Side-chain substitutions in a minibinder against a Methylobacterium response regulator receiver domain

The chemical problem at this site is to cover exposed hydrophobic side chains, including methionine, leucine and tryptophan, while accommodating the acidic and basic groups around them. The target is a response regulator receiver domain-containing protein from an unclassified Methylobacterium, and the binder is a 66-residue minibinder with two helices joined by a loop. All structures and binding effects described here come from computation, not experiment.

Target sequence: MNKIISKPTALIVEDENITRMETMDVFADAGFDVIEAWTGDMALHLLGRLPTIQLVFTDVRMPGRVDGIRLAQLIAERWPETAVMVCSGPLAFRPRTLPDKARFFPKPFSLNEVSATALALVA

Starting binder sequence: MTEEELEEKQEQLDKDKEEFAELYKKMRKERGLEEDAEKANKEYSKRLENVYDKEYKRLIKEYLNQ

Here is the predicted structure of the unmutated complex.
Amino acid sequence: MNKIISKPTALIVEDENITRMETMDVFADAGFDVIEAWTGDMALHLLGRLPTIQLVFTDVRMPGRVDGIRLAQLIAERWPETAVMVCSGPLAFRPRTLPDKARFFPKPFSLNEVSATALALVA
Amino acid sequence: MTEEELEEKQEQLDKDKEEFAELYKKMRKERGLEEDAEKANKEYSKRLENVYDKEYKRLIKEYLNQ
């Protein structure tokens, strides 16, 4: 009889349906409770209501007012205990405006590498 | 906090869940994602429940530890 262990919560921020669902599956398989946002504005809304979100994985590119860099900045300001991972396109340099604690993943990377890093960050 | 305050906060969490579930439905309609909408909405609601379970537990723990 297994006691239910509280899984860490990850917020996946991605506007493209297939990529979002694949990423969510990877994080769920890695042991996260997963919730998604399709925009940075929606991500901020969820973060404001769900202080137990422990990790945010976001693409840099997103429609709306808040892209992934701005989202990372706002998380660092408003929820400093929340870990942030930012995924960008190929050959991107880490932006100087990205908060120091945010982890930066330019393509190519594997989702398994990302999920393992995510688990280490919330441990 | 009092028992009445606990109940008010629990009701707010219930309202928040309902708001996110409705926002998800609206967002799917705006993007033309009507295929399998009932299944998708049910799956999203389950993800919301899993995440909010932690919020309910945190609130109850705060009440019991006063």

Each variant adds its substitutions to the running best, initially the starting binder, and is compared with it.

1. The first variant changes leucine 33 to alanine and tyrosine 52 to phenylalanine. Binder Leu33, in the loop, rests against target Trp38, and Tyr52, in the second helix, against target Leu50. The variant underperforms in silico and is dropped. Phe52 still meets Leu50, but Ala33 has no lasting contact, so the shortened loop side chain is the likelier cause.

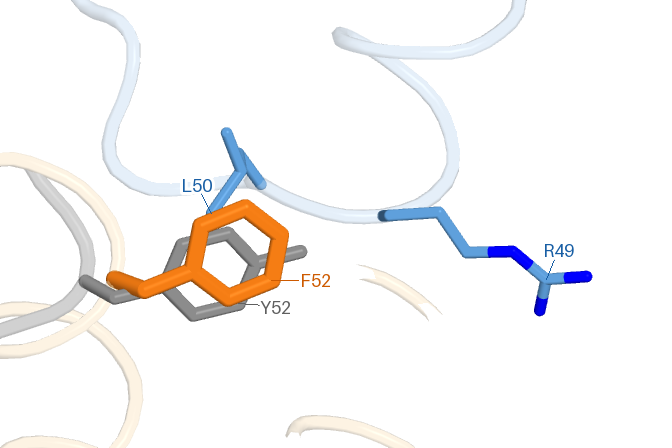
Tyrosine 52 to phenylalanine near target Arg49 and Leu50, with the old side chain gray, the new one orange and target residues blue. Throughout, dashed lines are the polar contacts of just the one model drawn; a bond that most other predictions lack is treated as absent in the text.

2. The substitutions are leucine 23 to glutamine, in the first helix, and tyrosine 44 to phenylalanine, in the second. Leu23 touches target Met42, while Tyr44 lies on target Ile35 and Glu36. Computed binding goes up, and both are carried forward. Gln23 only grazes the target, whereas Phe44 keeps the tyrosine's partners and adds Trp38, which binder Arg28, Arg31 and Leu33 release. A ring without a hydroxyl may suit this spot better, although neither substitution is isolated.

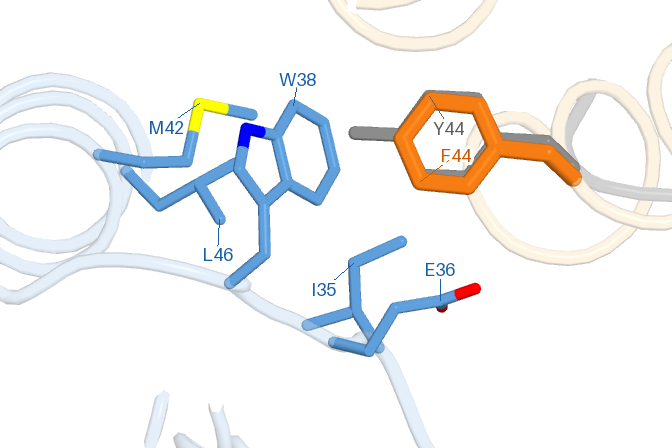
Tyrosine 44 to phenylalanine, with target Ile35, Glu36 and Trp38.

3. Glutamate 19 to aspartate is combined with glutamate 55 to leucine. Glu19 forms a salt bridge with target Arg49; Glu55 touches target Pro51 and hydrogen-bonds to the backbone and side chain of Thr52. The variant scores far below the running best, with no reliable placement on the target. Aspartate has less reach and leucine's side chain cannot hydrogen-bond, so either could be responsible.

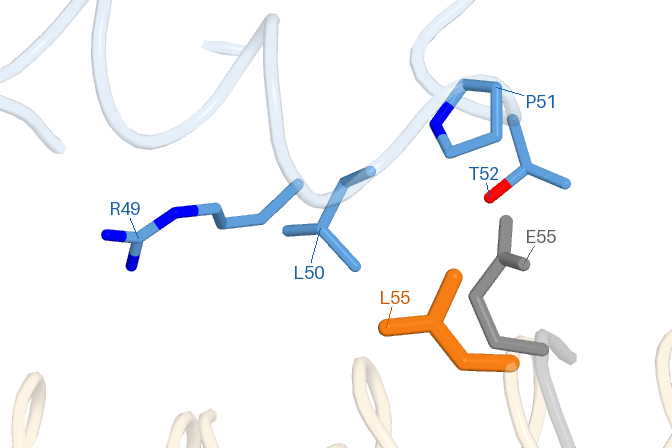
Glutamate 55 to leucine, overlaid on the earlier design's pose near target Pro51 and Thr52.

4. This variant changes arginine 31 to tryptophan and arginine 47 to tyrosine. Arg31 pairs with target Asp15 and hydrogen-bonds to its backbone and to Asn17, despite the positive Arg20 nearby. Arg47 lies against target Met24 and pairs with Glu36. Computed binding falls sharply, and the modelled complex is too uncertain to assign contacts. Removing the positive partners of both acidic residues is a plausible cause.

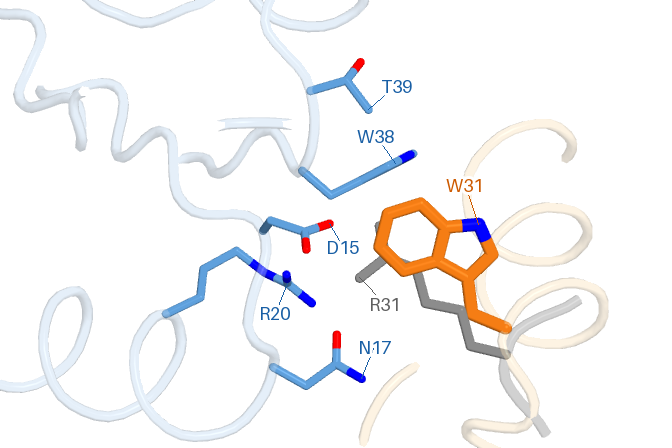
Arginine 31 to tryptophan, overlaid on the earlier design's pose near target Asp15, Asn17 and Arg20.

5. Phenylalanine 20 to glutamate accompanies leucine 48 to tyrosine. Phe20, in the first helix, contacts target Met42, His45, Leu46 and Arg49, and Leu48 contacts target Ile35. The result is inferior by the score. Glu20 hydrogen-bonds to His45, pairs with Arg49 and still touches Leu46, while Tyr48 retains Ile35. The new polar bonds may not repay the lost nonpolar cover, and binder Phe44 also leaves Ile35 and Glu36.

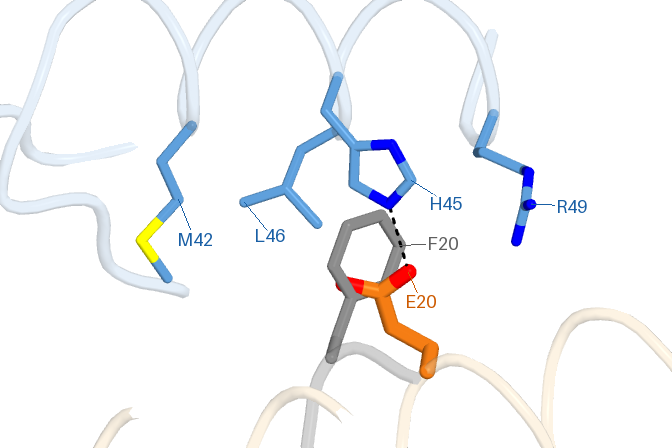
Phenylalanine 20 to glutamate, with target Met42, His45, Leu46 and Arg49.

6. The same positions change again, phenylalanine 20 to asparagine and leucine 48 to phenylalanine, starting from their contacts with the target's Met42 to Arg49 stretch and Ile35. The variant underperforms by a wide margin in silico. Asn20 makes only a hydrogen bond to His45, and both Phe48 and binder Phe44 disengage. Loss of packing along both helices probably accounts for the drop.

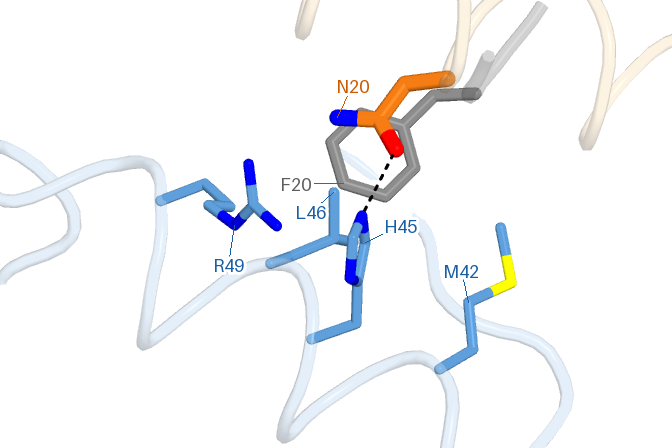
Phenylalanine 20 to asparagine, with target Met42, His45, Leu46 and Arg49.

7. Phenylalanine 44 to isoleucine is paired with lysine 54 to asparagine. Phe44 covers target Ile35, Glu36 and Trp38. Lys54 forms a salt bridge with target Asp33 and hydrogen-bonds to Thr9 and the Lys7 backbone. Computed binding goes down steeply, and no dependable pose emerges. Asparagine lacks lysine's length and charge, and isoleucine lacks a flat ring; the two effects cannot be separated.

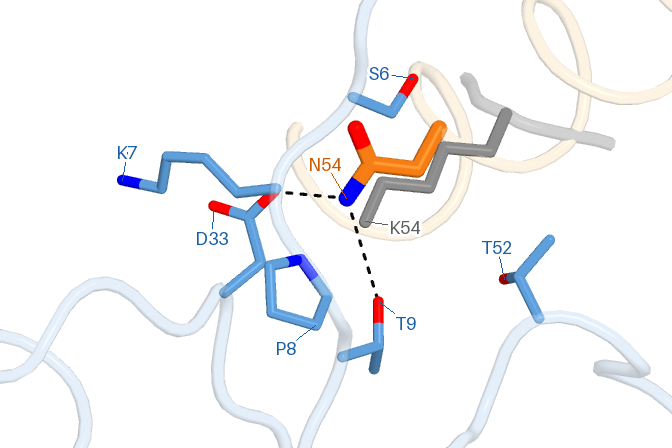
Lysine 54 to asparagine, with target Lys7, Thr9 and Asp33.

8. The substitutions are aspartate 16 to asparagine and methionine 27 to phenylalanine, both in the first helix. Asp16 pairs with target Arg49, and Met27 lies against target Trp38. This variant scores below the running best. Phe27 keeps Trp38 and reaches target Arg20. Neutral Asn16 still touches Arg49 but cannot form a salt bridge, and binder Glu19 loses its own. Leaving that arginine unpaired may contribute, as may the bulkier ring.

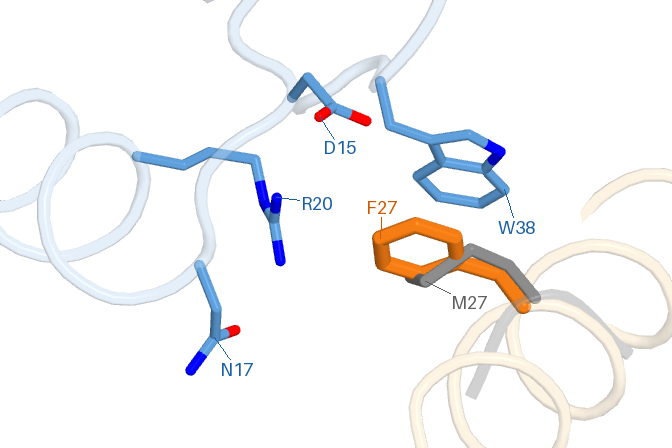
Methionine 27 to phenylalanine, with target Arg20 and Trp38.

9. Here phenylalanine 20 changes to tryptophan and glutamate 55 to glutamine. Phe20 occupies the target patch around Met42 and Leu46, and Glu55 engages target Pro51 and Thr52. Computed binding is essentially unchanged, so neither is kept. Trp20 preserves all of the phenylalanine's partners, while Gln55 retains a hydrogen bond to Thr52 and adds Leu50. The patch appears to accept a larger ring, and position 55 may not need a charge.

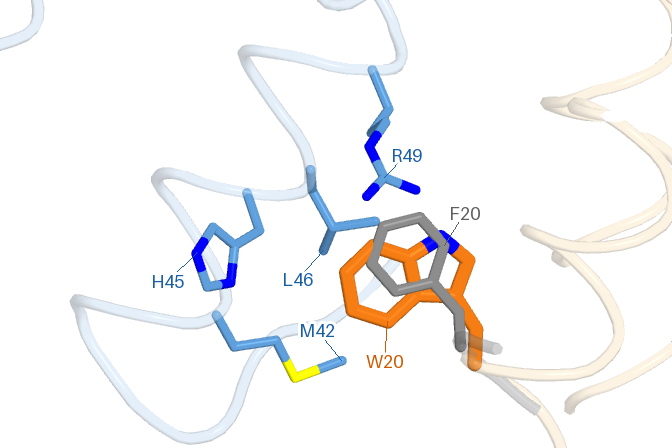
Phenylalanine 20 to tryptophan, with target Met42, His45, Leu46 and Arg49.

10. Phenylalanine 20 to tyrosine comes with phenylalanine 44 to histidine, altering the ring over target Met42 and Leu46 and the ring beside target Ile35, Glu36 and Trp38. The variant scores level with the running best and is not adopted. Tyr20 keeps Met42 and Leu46, reaches Ile35 and hydrogen-bonds to the Glu36 backbone, whereas His44 only brushes Glu36. Gains at one position may offset losses at the other.

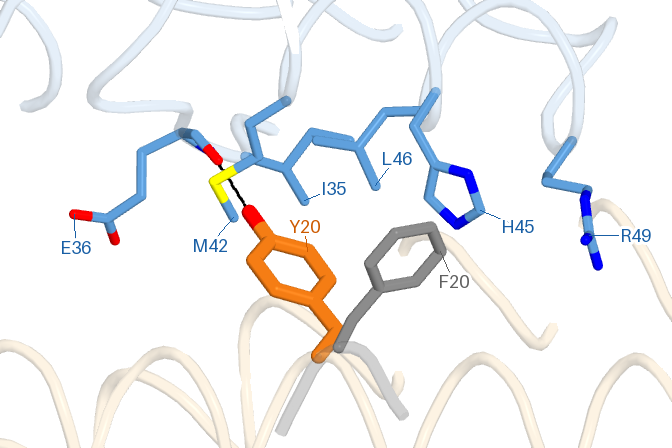
Phenylalanine 20 to tyrosine, with target Ile35, Glu36, Met42 and Leu46.

11. The next pair is phenylalanine 20 to serine and arginine 47 to asparagine. Phe20 spans target Met42, His45, Leu46 and Arg49, while Arg47 touches target Met24 and pairs with Glu36. By the score, the variant is greatly inferior. Ser20 offers just a hydrogen bond to His45, and Asn47 makes only faint contact. Both seem too short for their predecessors' roles, and the salt bridge between binder Asp16 and target Arg49 also disappears.

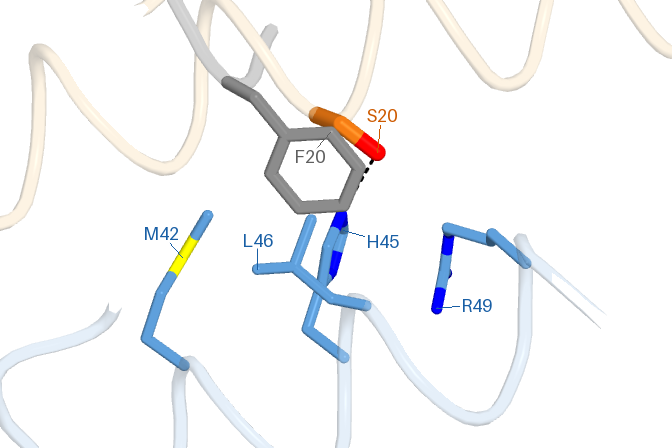
Phenylalanine 20 to serine, with target Met42, His45, Leu46 and Arg49.

12. Phenylalanine 20 to tyrosine recurs, now with arginine 31 to leucine. The original residues contact the target's Met42 patch and its Asp15 and Asn17, respectively. Computed binding drops far, and the binder's position cannot be assigned with confidence. Because Tyr20 is tolerated in variant 10, suspicion falls on Leu31, which cannot replace the arginine's polar bonds. Variant 4 is consistent with this reading.

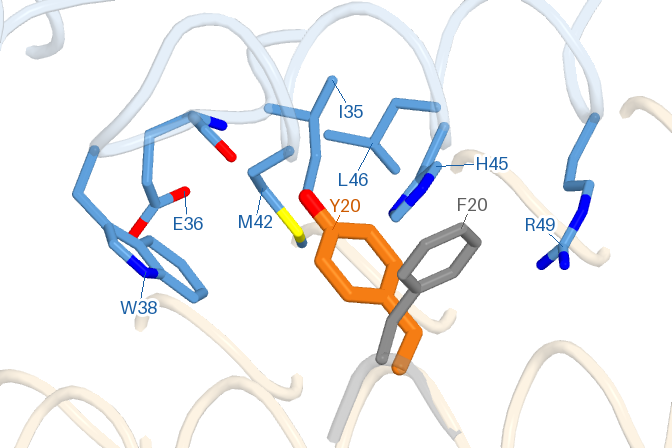
Phenylalanine 20 to tyrosine, overlaid on the earlier design's pose near target Met42, His45 and Leu46.

13. This variant changes tyrosine 24 to phenylalanine and valine 51 to alanine. Tyr24 lies against target Trp38, and Val51 against target Thr9, Ile35 and Leu50. It outperforms the running best in silico and replaces it. Phe24 retains Trp38, while Ala51 touches the target only lightly. Binder Asn50 gains a hydrogen bond to target Asp33, and Lys54 reaches target Thr52, although Glu19 and Phe20 leave Arg49. The smaller alanine may let the second helix settle closer, but credit cannot be assigned to either substitution.

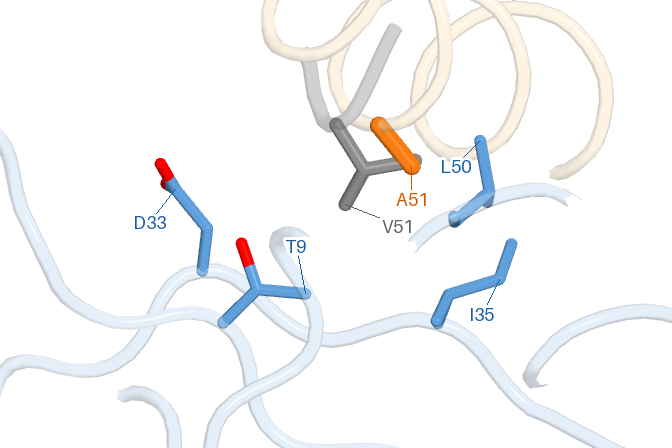
Valine 51 to alanine, with target Thr9, Asp33, Ile35 and Leu50.

14. Phenylalanine 20 to leucine is combined with lysine 61 to asparagine. Phe20 now contacts target Met42, His45 and Leu46, and Lys61 has no persistent partner on the target. Computed binding goes down. Leu20 trades Met42 for Arg49, Asn61 stays clear of the target, and binder Asp16 loses its salt bridge. The cause could be this rearrangement or an effect of asparagine on the binder's own helix.

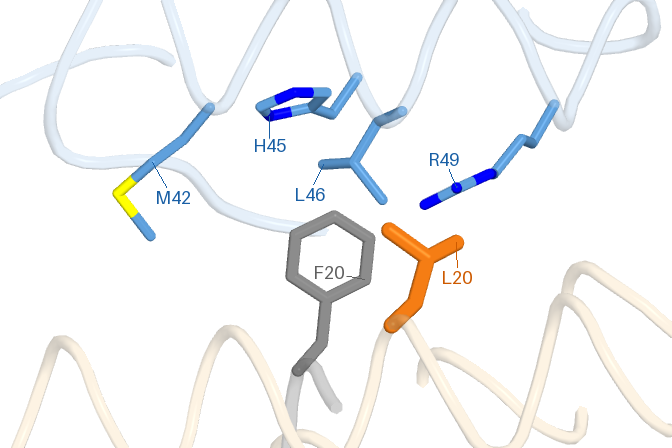
Phenylalanine 20 to leucine, with target Met42, His45, Leu46 and Arg49.

15. The substitutions are leucine 6 to phenylalanine and arginine 58 to alanine. Leu6 makes no regular contact with the target, while Arg58 rests against target Thr52. The variant scores well below the running best. Phe6 remains off the interface and Ala58 scarcely reaches Thr52, while binder Asn50 loses target Asp33 and Phe44 loses target Trp38. The long arginine may help hold the second helix in place.

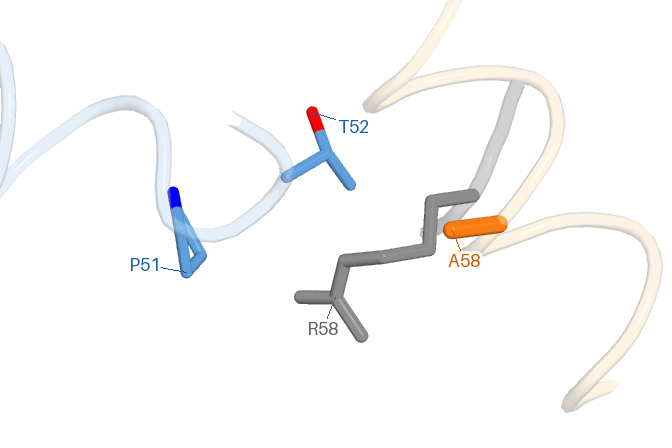
Arginine 58 to alanine, with target Pro51 and Thr52.

16. Leucine 6 to phenylalanine, away from the interface, is now paired with phenylalanine 20 to leucine, over target Met42, His45 and Leu46. The variant performs about equally in silico, and the running best stands. Phe6 again makes no steady contact, and Leu20 touches only Met42. Leucine can apparently serve at position 20, so it may not explain variant 14. The tolerance of Phe6 also points to Ala58 as the main liability in variant 15.

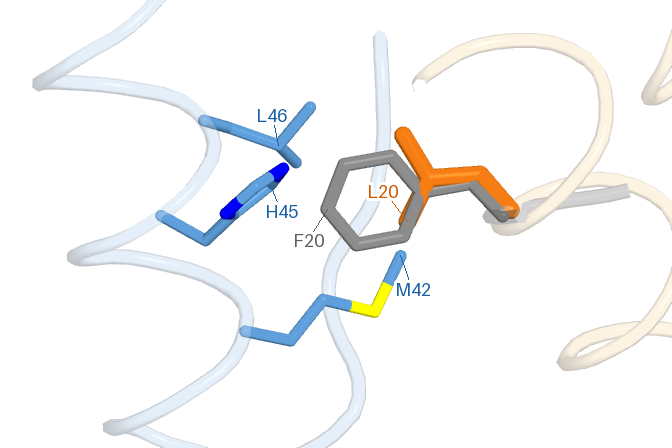
Phenylalanine 20 to leucine, with target Met42, His45 and Leu46.

17. Glutamine 23 to leucine restores the starting residue, alongside leucine 33 to isoleucine. Gln23 grazes target Trp38, and Leu33 touches target Asn17. The result is far inferior by the score. Leu23 only skims target Met42, and Ile33 shifts to Trp38. Binder Arg28 and Arg31 return to that tryptophan as Phe44 leaves it, reversing a shift seen in variant 2. This arrangement may be less favorable, though either substitution could trigger it.

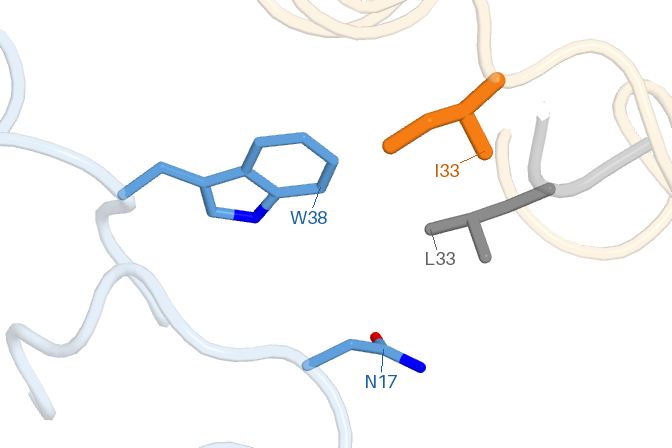
Leucine 33 to isoleucine, with target Asn17 and Trp38.

18. Aspartate 16 to glutamate accompanies methionine 27 to tyrosine. Asp16 forms a salt bridge with target Arg49, and Met27 contacts target Trp38. The variant underperforms in silico. Glu16 keeps the salt bridge, and Tyr27 keeps Trp38 while adding hydrogen bonds to target Arg20 and the Asp15 backbone. These contacts do not explain the decline, although variant 8 also scores lower with a ring at position 27.

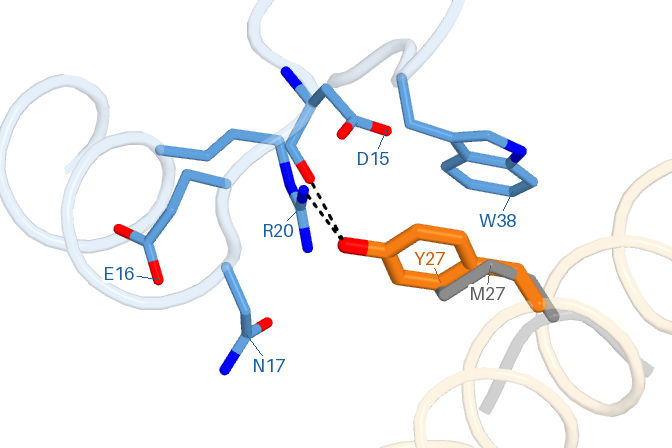
Methionine 27 to tyrosine, with target Asp15, Arg20 and Trp38.

The overall best is variant 13, which carries leucine 23 to glutamine, tyrosine 24 to phenylalanine, tyrosine 44 to phenylalanine and valine 51 to alanine. It scores above the starting binder, and its interface is predicted with confidence.

Final binder sequence: MTEEELEEKQEQLDKDKEEFAEQFKKMRKERGLEEDAEKANKEFSKRLENAYDKEYKRLIKEYLNQ

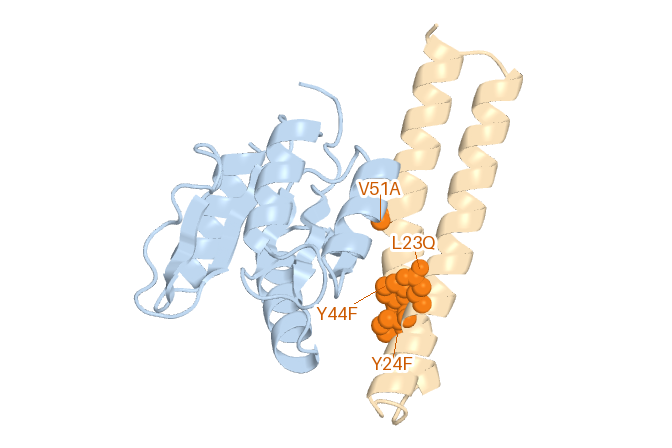
The whole final complex, with the target pale blue, the binder pale orange and the side chains that differ from the start as orange spheres.

The predictions favor a nonpolar center flanked by well-placed charges, with the caveat that every substitution is tested in a pair. Binder position 20 suits a large hydrophobic side chain over target Met42, His45 and Leu46: phenylalanine is retained, while tryptophan, tyrosine and leucine are each tolerated in one pairing. Phe24, Met27 and Phe44 surround target Trp38, Leu48 covers target Ile35, and Tyr52 meets target Leu50. The favored combination also has a small residue at 51, glutamine at 23 and leucine at 33.

Around this center, the predictions favor binder Asp16 opposite target Arg49, Arg31 opposite Asp15, Arg47 opposite Glu36 and Lys54 opposite Asp33, with Arg58 and a polar residue at 55 near target Pro51 and Thr52. They argue against stripping these charges, shortening position 58, placing glutamate, asparagine or serine at 20, or putting an aromatic ring at 27, even when a replacement brings new hydrogen bonds.